# A nanobody interface on phosphoribosylglycinamide formyltransferase

The target was a Bacillales phosphoribosylglycinamide formyltransferase, possibly a single domain of it.

Target sequence: METERLITTDKGLRLLARIRTICMALPETEEKIDGFGHTSFRVQDKPYVMMGQTGDVANLHLKTDKETQSLLLAREDDAYRMTPYIGRHGWVTAVHADPDADAAVWYELTELITEAYLRTAPKRLRNSFLRS

Starting nanobody: QVQLQESGGGLVQAGGSLRLSCAASGRTENIYSMGWFRQAPGKEREFVAAVRWNGGTTYNADSVKGRFTISRDNAKNTVSLQMNSLKPEDTAVYYCAARELDPNGGPFERYWGQGTQVTVSS

Co-folded model of the target and the binder:
């Protein structure tokens, strides 16, 4: 199997741009590229969204909790898979992520990304989110 | 512990309008989003519309964009769905949903109403 690398395809970069827009709207999010070419979105230096490319396919990885992960993996449309190696920590890979996906897909992804952020963020940021 | 109560469903002719309402009660202080999903017979539950408390951002499925409008009541724990230009394919049970965040890092909770039937006749 190919190792993930930096996203370089036009379609993958358009997906990354949409994901970046969602993540960078969340307070104190930083974007970092690791030594293996994964683009990560982090809060307090902890990743909650990661992206990479296998072949010509951009992959979107989302941190969830075990209950949410179980529900997503049980879907009959196979929209999510367990992320290799870190899936035991609640990560899923969104198979249906496409820059041109319909609004229902993007609402779902936006909610999962927001939850990933809130799950990872310190208490003060969770409190600030509730008060706005 | 949050309870959701839908109202406003019913029978309407194609081209008509309905307004659904959903009220949240119980421990509502940590709700950050409410919305609507629907399920037609033999189909999976699908997203319709949602509103986020933070910033008031609204979301609509493509199939209802321009026809349905979600709004939050000033009471903060009530949302409404104005459904205009209804089509027979909008026939479904409509479920209110709410999302709750525990500020202390506990699990996210999801709450569902019991559903309200909307039937659009041709």
């Amino acid at each position: 199997m190919e190792t993930e690398r930096l996203i370089t395809t036009d379609k993958g970069l358009r997906l990354l741009a949409r994901i970046r827009t969602i993540c960078m709207a969340l307070p104190e999010t930083e974007e970092k590229i690791d030594g293996f070419g994964h683009t990560s979105f982090r809060v307090q230096d902890k990743p909650y969204v990661m992206m990479g490319q296998t072949g010509d396919v951009a992959n979107l990885h989302l941190k969830t909790d075990k209950e949410t992960q179980s529900l997503l993996l049980a879907r009959e449309d196979d929209a999510y898979r367990m992320t290799p190696y870190i899936g035991r920590h609640g990560w899923v890979t969104a198979v249906h992520a496409d820059p041109d996906a319909d609004a229902a897909v993007w609402y779902e992804l936006t909610e999962l990304i927001t939850e990933a952020y809130l799950r990872t963020a310190p208490k003060r940021l969770r409190n600030s989110f509730l008060r706005s | 512990q949050v309870q959701l109560q839908e109202s406003g469903g019913g029978l309407v002719q194609a081209g008509g309008s309905l307004r659904l309402s959903c009220a949240a009660s119980g421990r509502t202080e940590n709700i950050y989003s409410m919305g609507w999903f629907r399920q037609a017979p033999g189909k999976e539950r699908e997203f319709v519309a949602a509103v986020r408390w933070n910033g008031g951002t609204t979301y609509n499925a493509d199939s209802v964009k321009g026809r349905f409008t979600i709004s939050r009541d000033n009471a903060k724990n009530t949302v409404s769905l104005q459904m205009n230009s209804l089509k027979p394919e909008d026939t479904a049970v409509y479920y209110c949903a709410a999302r709750e965040l525990d500020p202390n890092g506990g699990p996210f909770e999801r709450y569902w109403g019991q559903g309200t039937q909307v039937t659009v006749s041709s």

The site was mostly helical, running from target W106, Y107 and T110 past the acidic E111 and E115 to L118, F129 and L130, with I22, A25 and L26 alongside. Residues are numbered sequentially along each chain, not by an antibody scheme. All structures and outcomes here came from prediction rather than measurement. Each variant was compared with its parent, the best design up to that point.

## CDR3 and the target's C-terminal end

F108K was predicted to be harmless. In CDR3, F108 had rested against target E115, L118 and R119, whereas lysine found no lasting partner. Binder P107 took up contacts with E115 and L118, which may have offset the loss. The parent was retained.

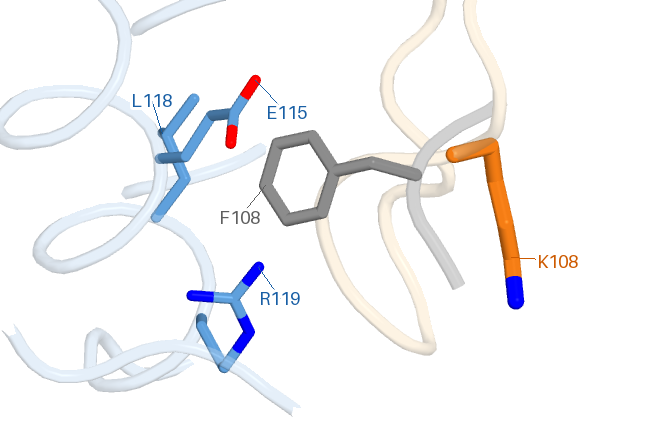
F108K near target E115, L118 and R119, with the old side chain in gray, the new one in orange and target residues in blue. The close-ups each come from a single predicted structure, whose polar contacts are dashed; the text follows the consensus of the predictions, so the two can differ.

D102E+F108Y, both in CDR3, was predicted to bind far more weakly. Binder D102 had only grazed target R126, while F108 lay against E115, L118 and R119. Both substitutions were chemically conservative, but the variant could not be placed reliably on the target, so no contacts explained the drop.

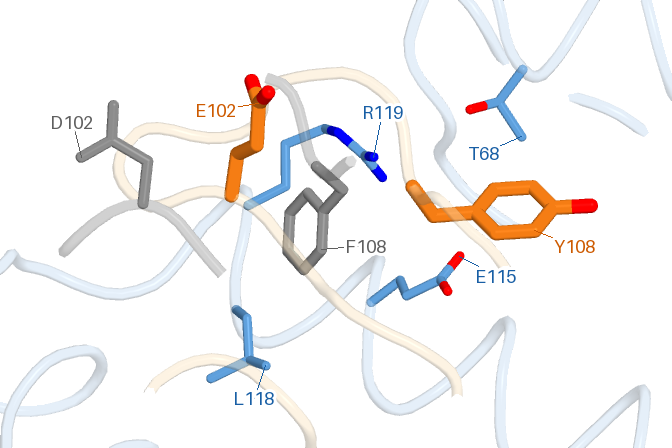
D102E+F108Y, with target T68, E115, L118 and R119.

P103L was predicted to boost binding, and this variant became the parent. The CDR3 leucine kept proline's backbone hydrogen bond to target R126 and its contact with L130, and added packing against R126 and N127. The longer hydrophobic side chain probably covered more of this helical surface.

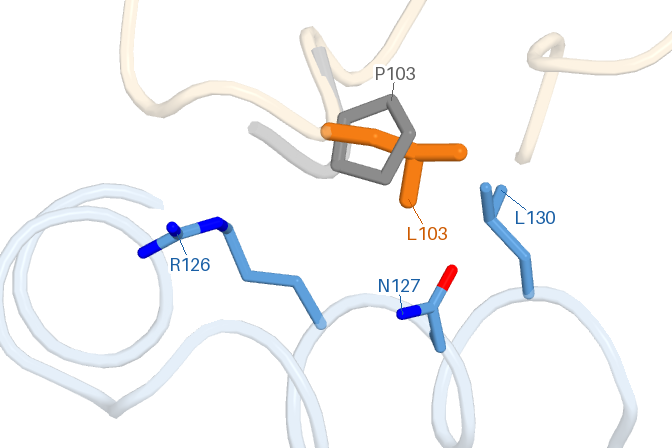
P103L beside target R126, N127 and L130.

For R99N+L101Y in CDR3, the predicted effect was strongly negative. Binder R99 had formed salt bridges with target E111 and E115; the neutral asparagine instead hydrogen-bonded to Y107 and E111. Binder Y101 kept target L118 and reached E115, but gave up leucine's contacts with R126 and L130. Removing a positive charge from the acidic patch was a plausible cause, though the tyrosine could have contributed.

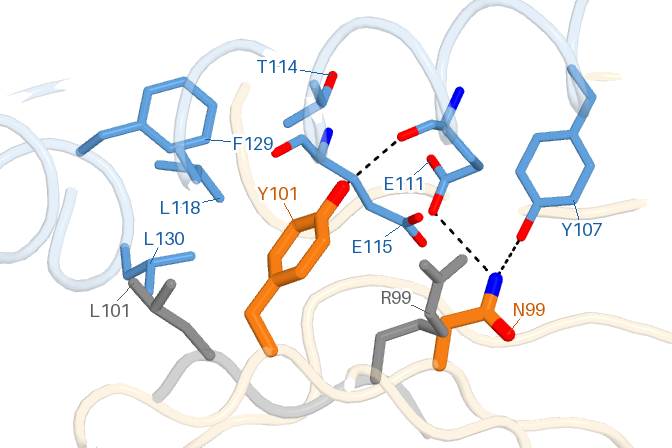
R99N+L101Y among target Y107, E111, E115, L118 and L130.

## CDR2, its neighboring loops and the central helix

N54Q was expected to make little difference and was not kept. In CDR2, asparagine had touched target F129 and hydrogen-bonded to S132. Glutamine, one methylene longer, lay against both without that bond, apparently an even trade.

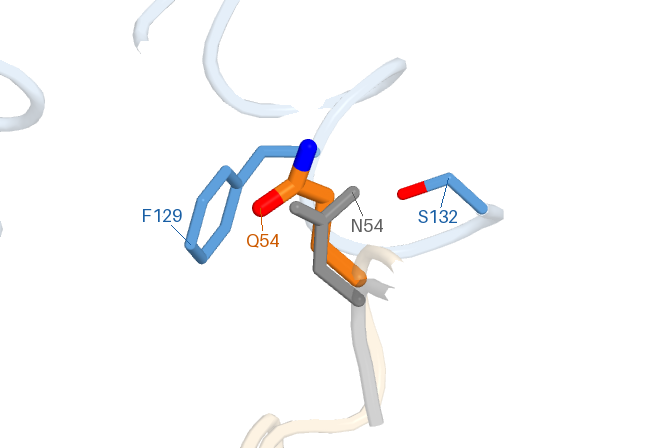
N54Q next to target F129 and S132.

N30G+R52F was predicted to bind more tightly, and both substitutions were carried forward. In CDR1, glycine largely let go of target L130. In CDR2, arginine's salt bridge to target E111 and hydrogen bond to T114 gave way to a phenyl ring against Y107, T110 and E111. Binder Y32, F37 and N54 gained contacts with target T114, Y107 and A25 respectively, while binder L103 lost its backbone hydrogen bond. Aromatic packing may have suited this helix better than the salt bridge, but neither substitution was tested alone.

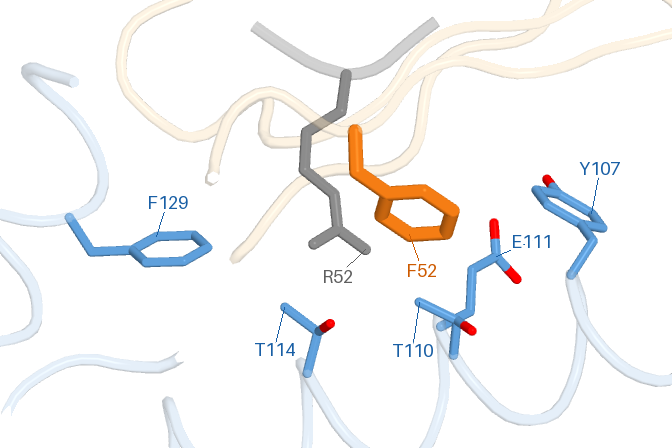
R52F with target Y107, T110, E111 and T114.

F52G+L103V was expected to hurt badly. Lacking a side chain, G52 lost the ring's contacts with target Y107, T110 and E111, and the recent gains at binder Y32, F37 and N54 disappeared too. In CDR3, valine still touched target L130 and restored the backbone bond to R126, making position 52 the likelier source of the damage.

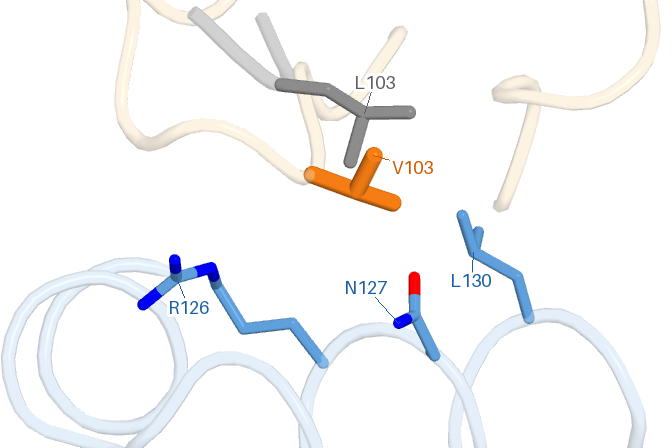
L103V beside target R126, N127 and L130.

Y32K+F52I was predicted to diminish binding. In CDR1, Y32 had nestled among target T114, E115, L118 and F129, hydrogen-bonding to E115; lysine reached instead for L130 and S132. Binder I52 held target Y107 and T110 but not E111, and the nanobody shifted. Losing either broad aromatic surface could have loosened the fit.

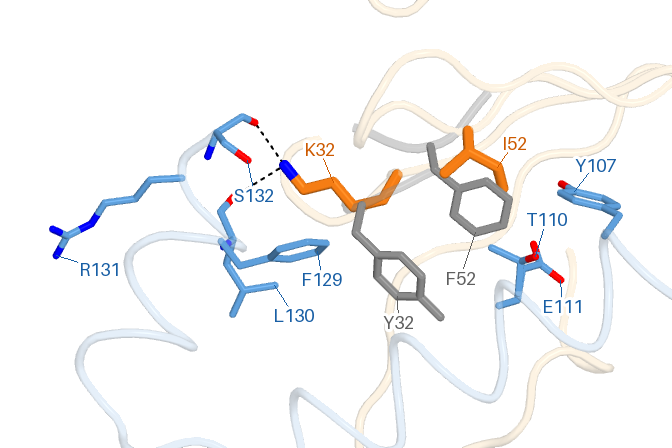
Y32K+F52I, with target Y107, T110, E111, L130 and S132.

The predicted effect of N54Q+G106S was neutral, leaving the parent in place. Glutamine preserved the hydrogen bond to the backbone of target A25 and added contacts with L26 and P27. Position 106 in CDR3 had no stable partner before or after. Binder L103 and F108 lost some packing, perhaps balancing the gains.

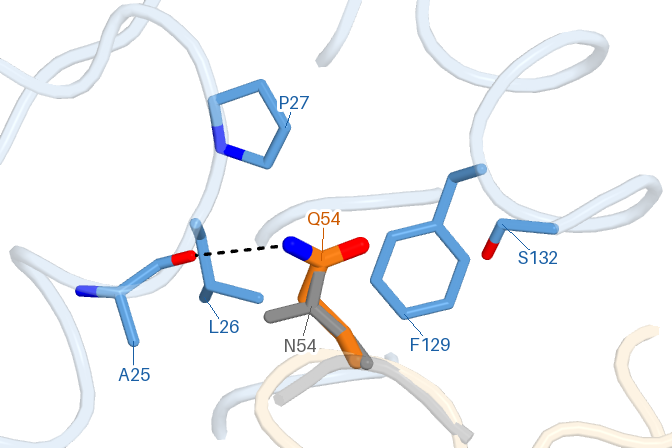
N54Q near target A25, L26, P27 and F129.

G55I was predicted to be very harmful. This CDR2 glycine had made no persistent contact. Isoleucine met target E111, L112 and E115, but with the nanobody docked differently. The original arrangement may have depended on glycine's small size or backbone freedom.

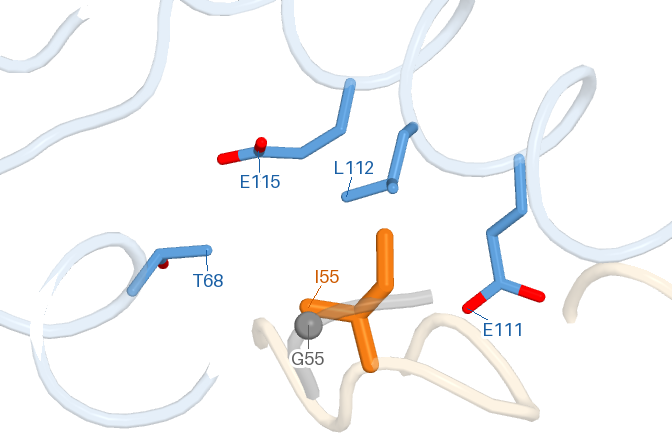
G55I with target E111, L112 and E115, the old binder overlaid on the new pose.

Y59H+G105A was expected to hurt. In CDR2, histidine reproduced tyrosine's contacts with target W106, Y107 and T110, including the hydrogen bond to T110, and CDR3 position 105 remained unengaged. These contacts did not explain the result, although binder Y32, L103 and F108 lost packing against target F129, L130 and L118 respectively.

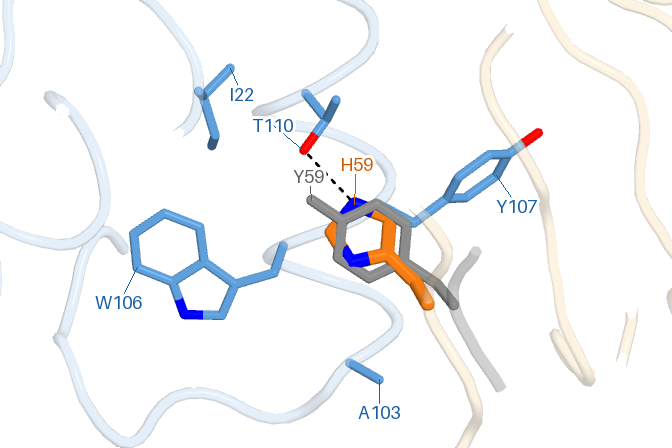
Y59H against target W106, Y107 and T110.

N54S+L101V was predicted to leave binding about the same and was not adopted. Serine, like asparagine, hydrogen-bonded to the backbone of target A25 and touched F129. In CDR3, the shorter valine retained target L118 and L130 but not R126, suggesting that this contact was dispensable.

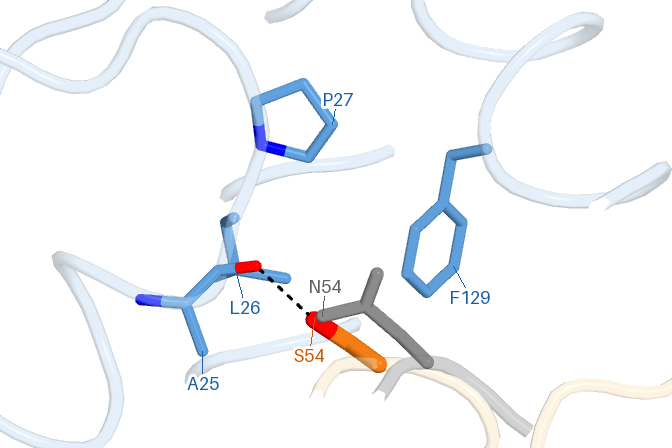
N54S beside target A25, L26, P27 and F129.

N54Q alone, now in the parent carrying F52, was expected neither to help nor to hurt. Glutamine kept the contacts with target A25 and F129, reached L26 and P27, and hydrogen-bonded to S132. The extra contacts brought no evident benefit, and N54 stayed.

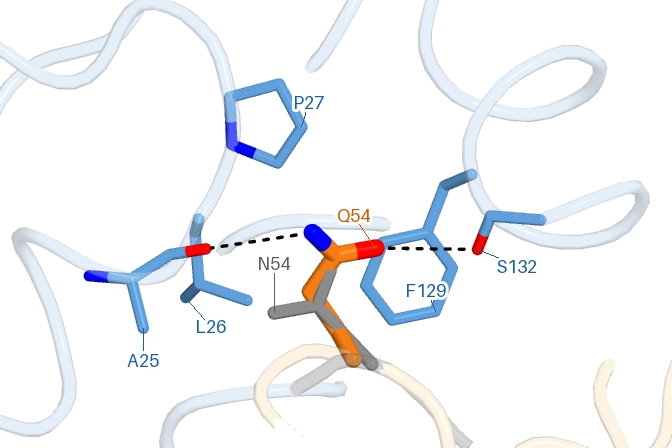
N54Q with target A25, L26, P27, F129 and S132.

## The binder loops around target I22, Y107 and F129

T57I+P107G was predicted to be helpful and became the parent. In CDR2, threonine had lacked a consistent partner, whereas isoleucine met target I22. In CDR3, proline had only brushed target E67, and glycine made no lasting contact. Binder W53 gained target F129, while binder L101 and L103 parted from L118 and L130 respectively. The new hydrophobic pairing was a plausible explanation, but a more flexible CDR3 could also have mattered.

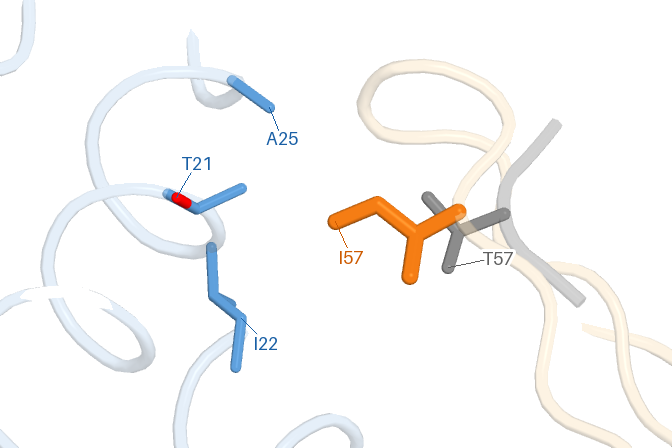
T57I near target T21, I22 and A25.

S33P+G105T was predicted to diminish binding sharply. In CDR1, serine had lightly touched target E111; proline lay against F129 in a different binding orientation. Position 105 in CDR3 still had no steady partner. Either substitution could have restricted its loop's backbone enough to disfavor the parent's fit.

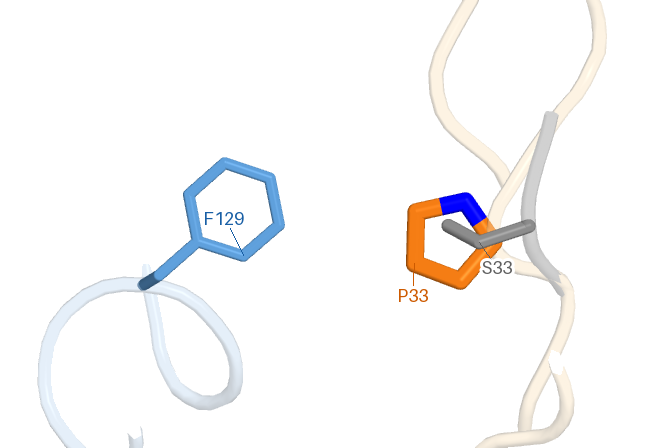
S33P with target F129, the old binder overlaid on the new pose.

F52N+N54W, both in CDR2, was predicted to bind much more weakly. The small, polar N52 scarcely reached target T110, where phenylalanine had spanned Y107, T110 and E111. Binder W54 touched target T114 and F129 and hydrogen-bonded to the A25 backbone, but binder F37, W53 and I57 all lost packing. Added bulk at 54 apparently could not replace the ring at 52, and may itself have been disruptive.

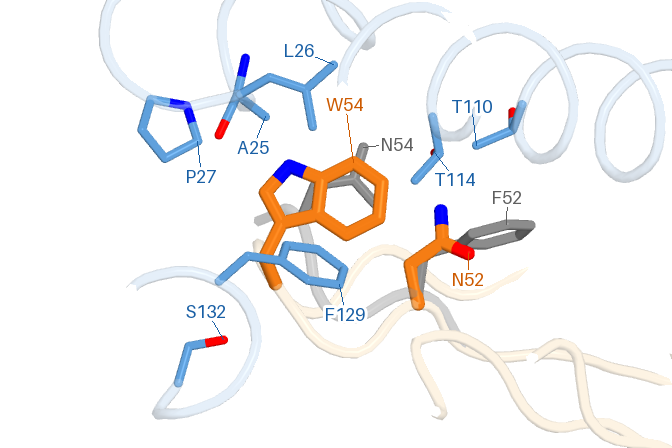
F52N+N54W among target A25, T110, T114 and F129.

The predicted effect of F52L+Y59P, also in CDR2, was strongly negative. Leucine retained only target T110, and proline lost all of tyrosine's contacts with W106, Y107 and T110. Binder I57 also separated from target I22. Removing both rings probably left this helix poorly covered, and proline may have distorted the binder's backbone.

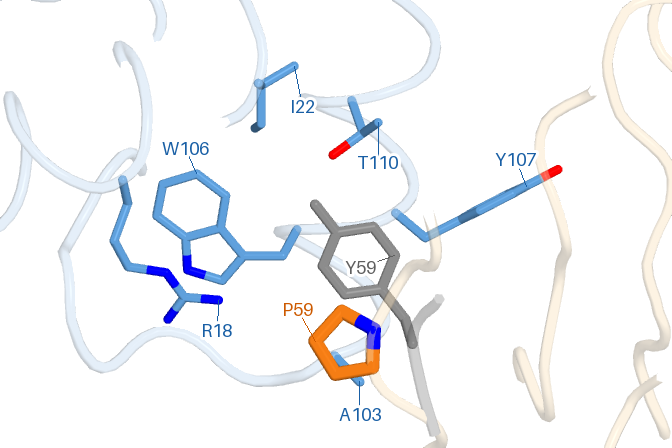
Y59P with target I22, W106, Y107 and T110.

## The whole interface

The best design combined N30G+R52F+T57I+P103L+P107G and was predicted to bind far more tightly than the starting nanobody, with a confidently modelled interface.

Final sequence: QVQLQESGGGLVQAGGSLRLSCAASGRTEGIYSMGWFRQAPGKEREFVAAVFWNGGITYNADSVKGRFTISRDNAKNTVSLQMNSLKPEDTAVYYCAARELDLNGGGFERYWGQGTQVTVSS

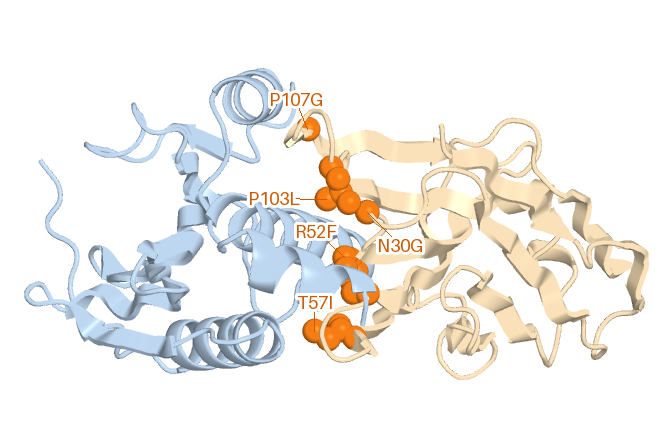
The final complex, with the target in pale blue, the binder in pale orange and side chains that differ from the start as orange spheres.

The predictions favored aromatic cover over target W106, Y107 and T110, supplied by binder F52 and Y59 with framework F37 and F47. They also favored designs with tyrosine at 32, between target T114, L118 and F129, and a hydrophobic residue at 57 facing target I22. Positive charge appeared to suit target E111 and E115, which ended up paired with binder R110 and R99 respectively. Much of this evidence came from paired substitutions. Leucine at 103 was the only improvement isolated, although its contacts did not persist in the final model.

Binder position 54 accepted asparagine, glutamine or serine, 101 accepted valine, and 108 accepted lysine in the starting design. The predictions disfavored isoleucine in place of G55, along with variants that removed the charge at 99, replaced F52 with a smaller side chain, exchanged the tyrosines at 32 or 59, or put proline at 33. Even the conservative pair D102E+F108Y was one to avoid.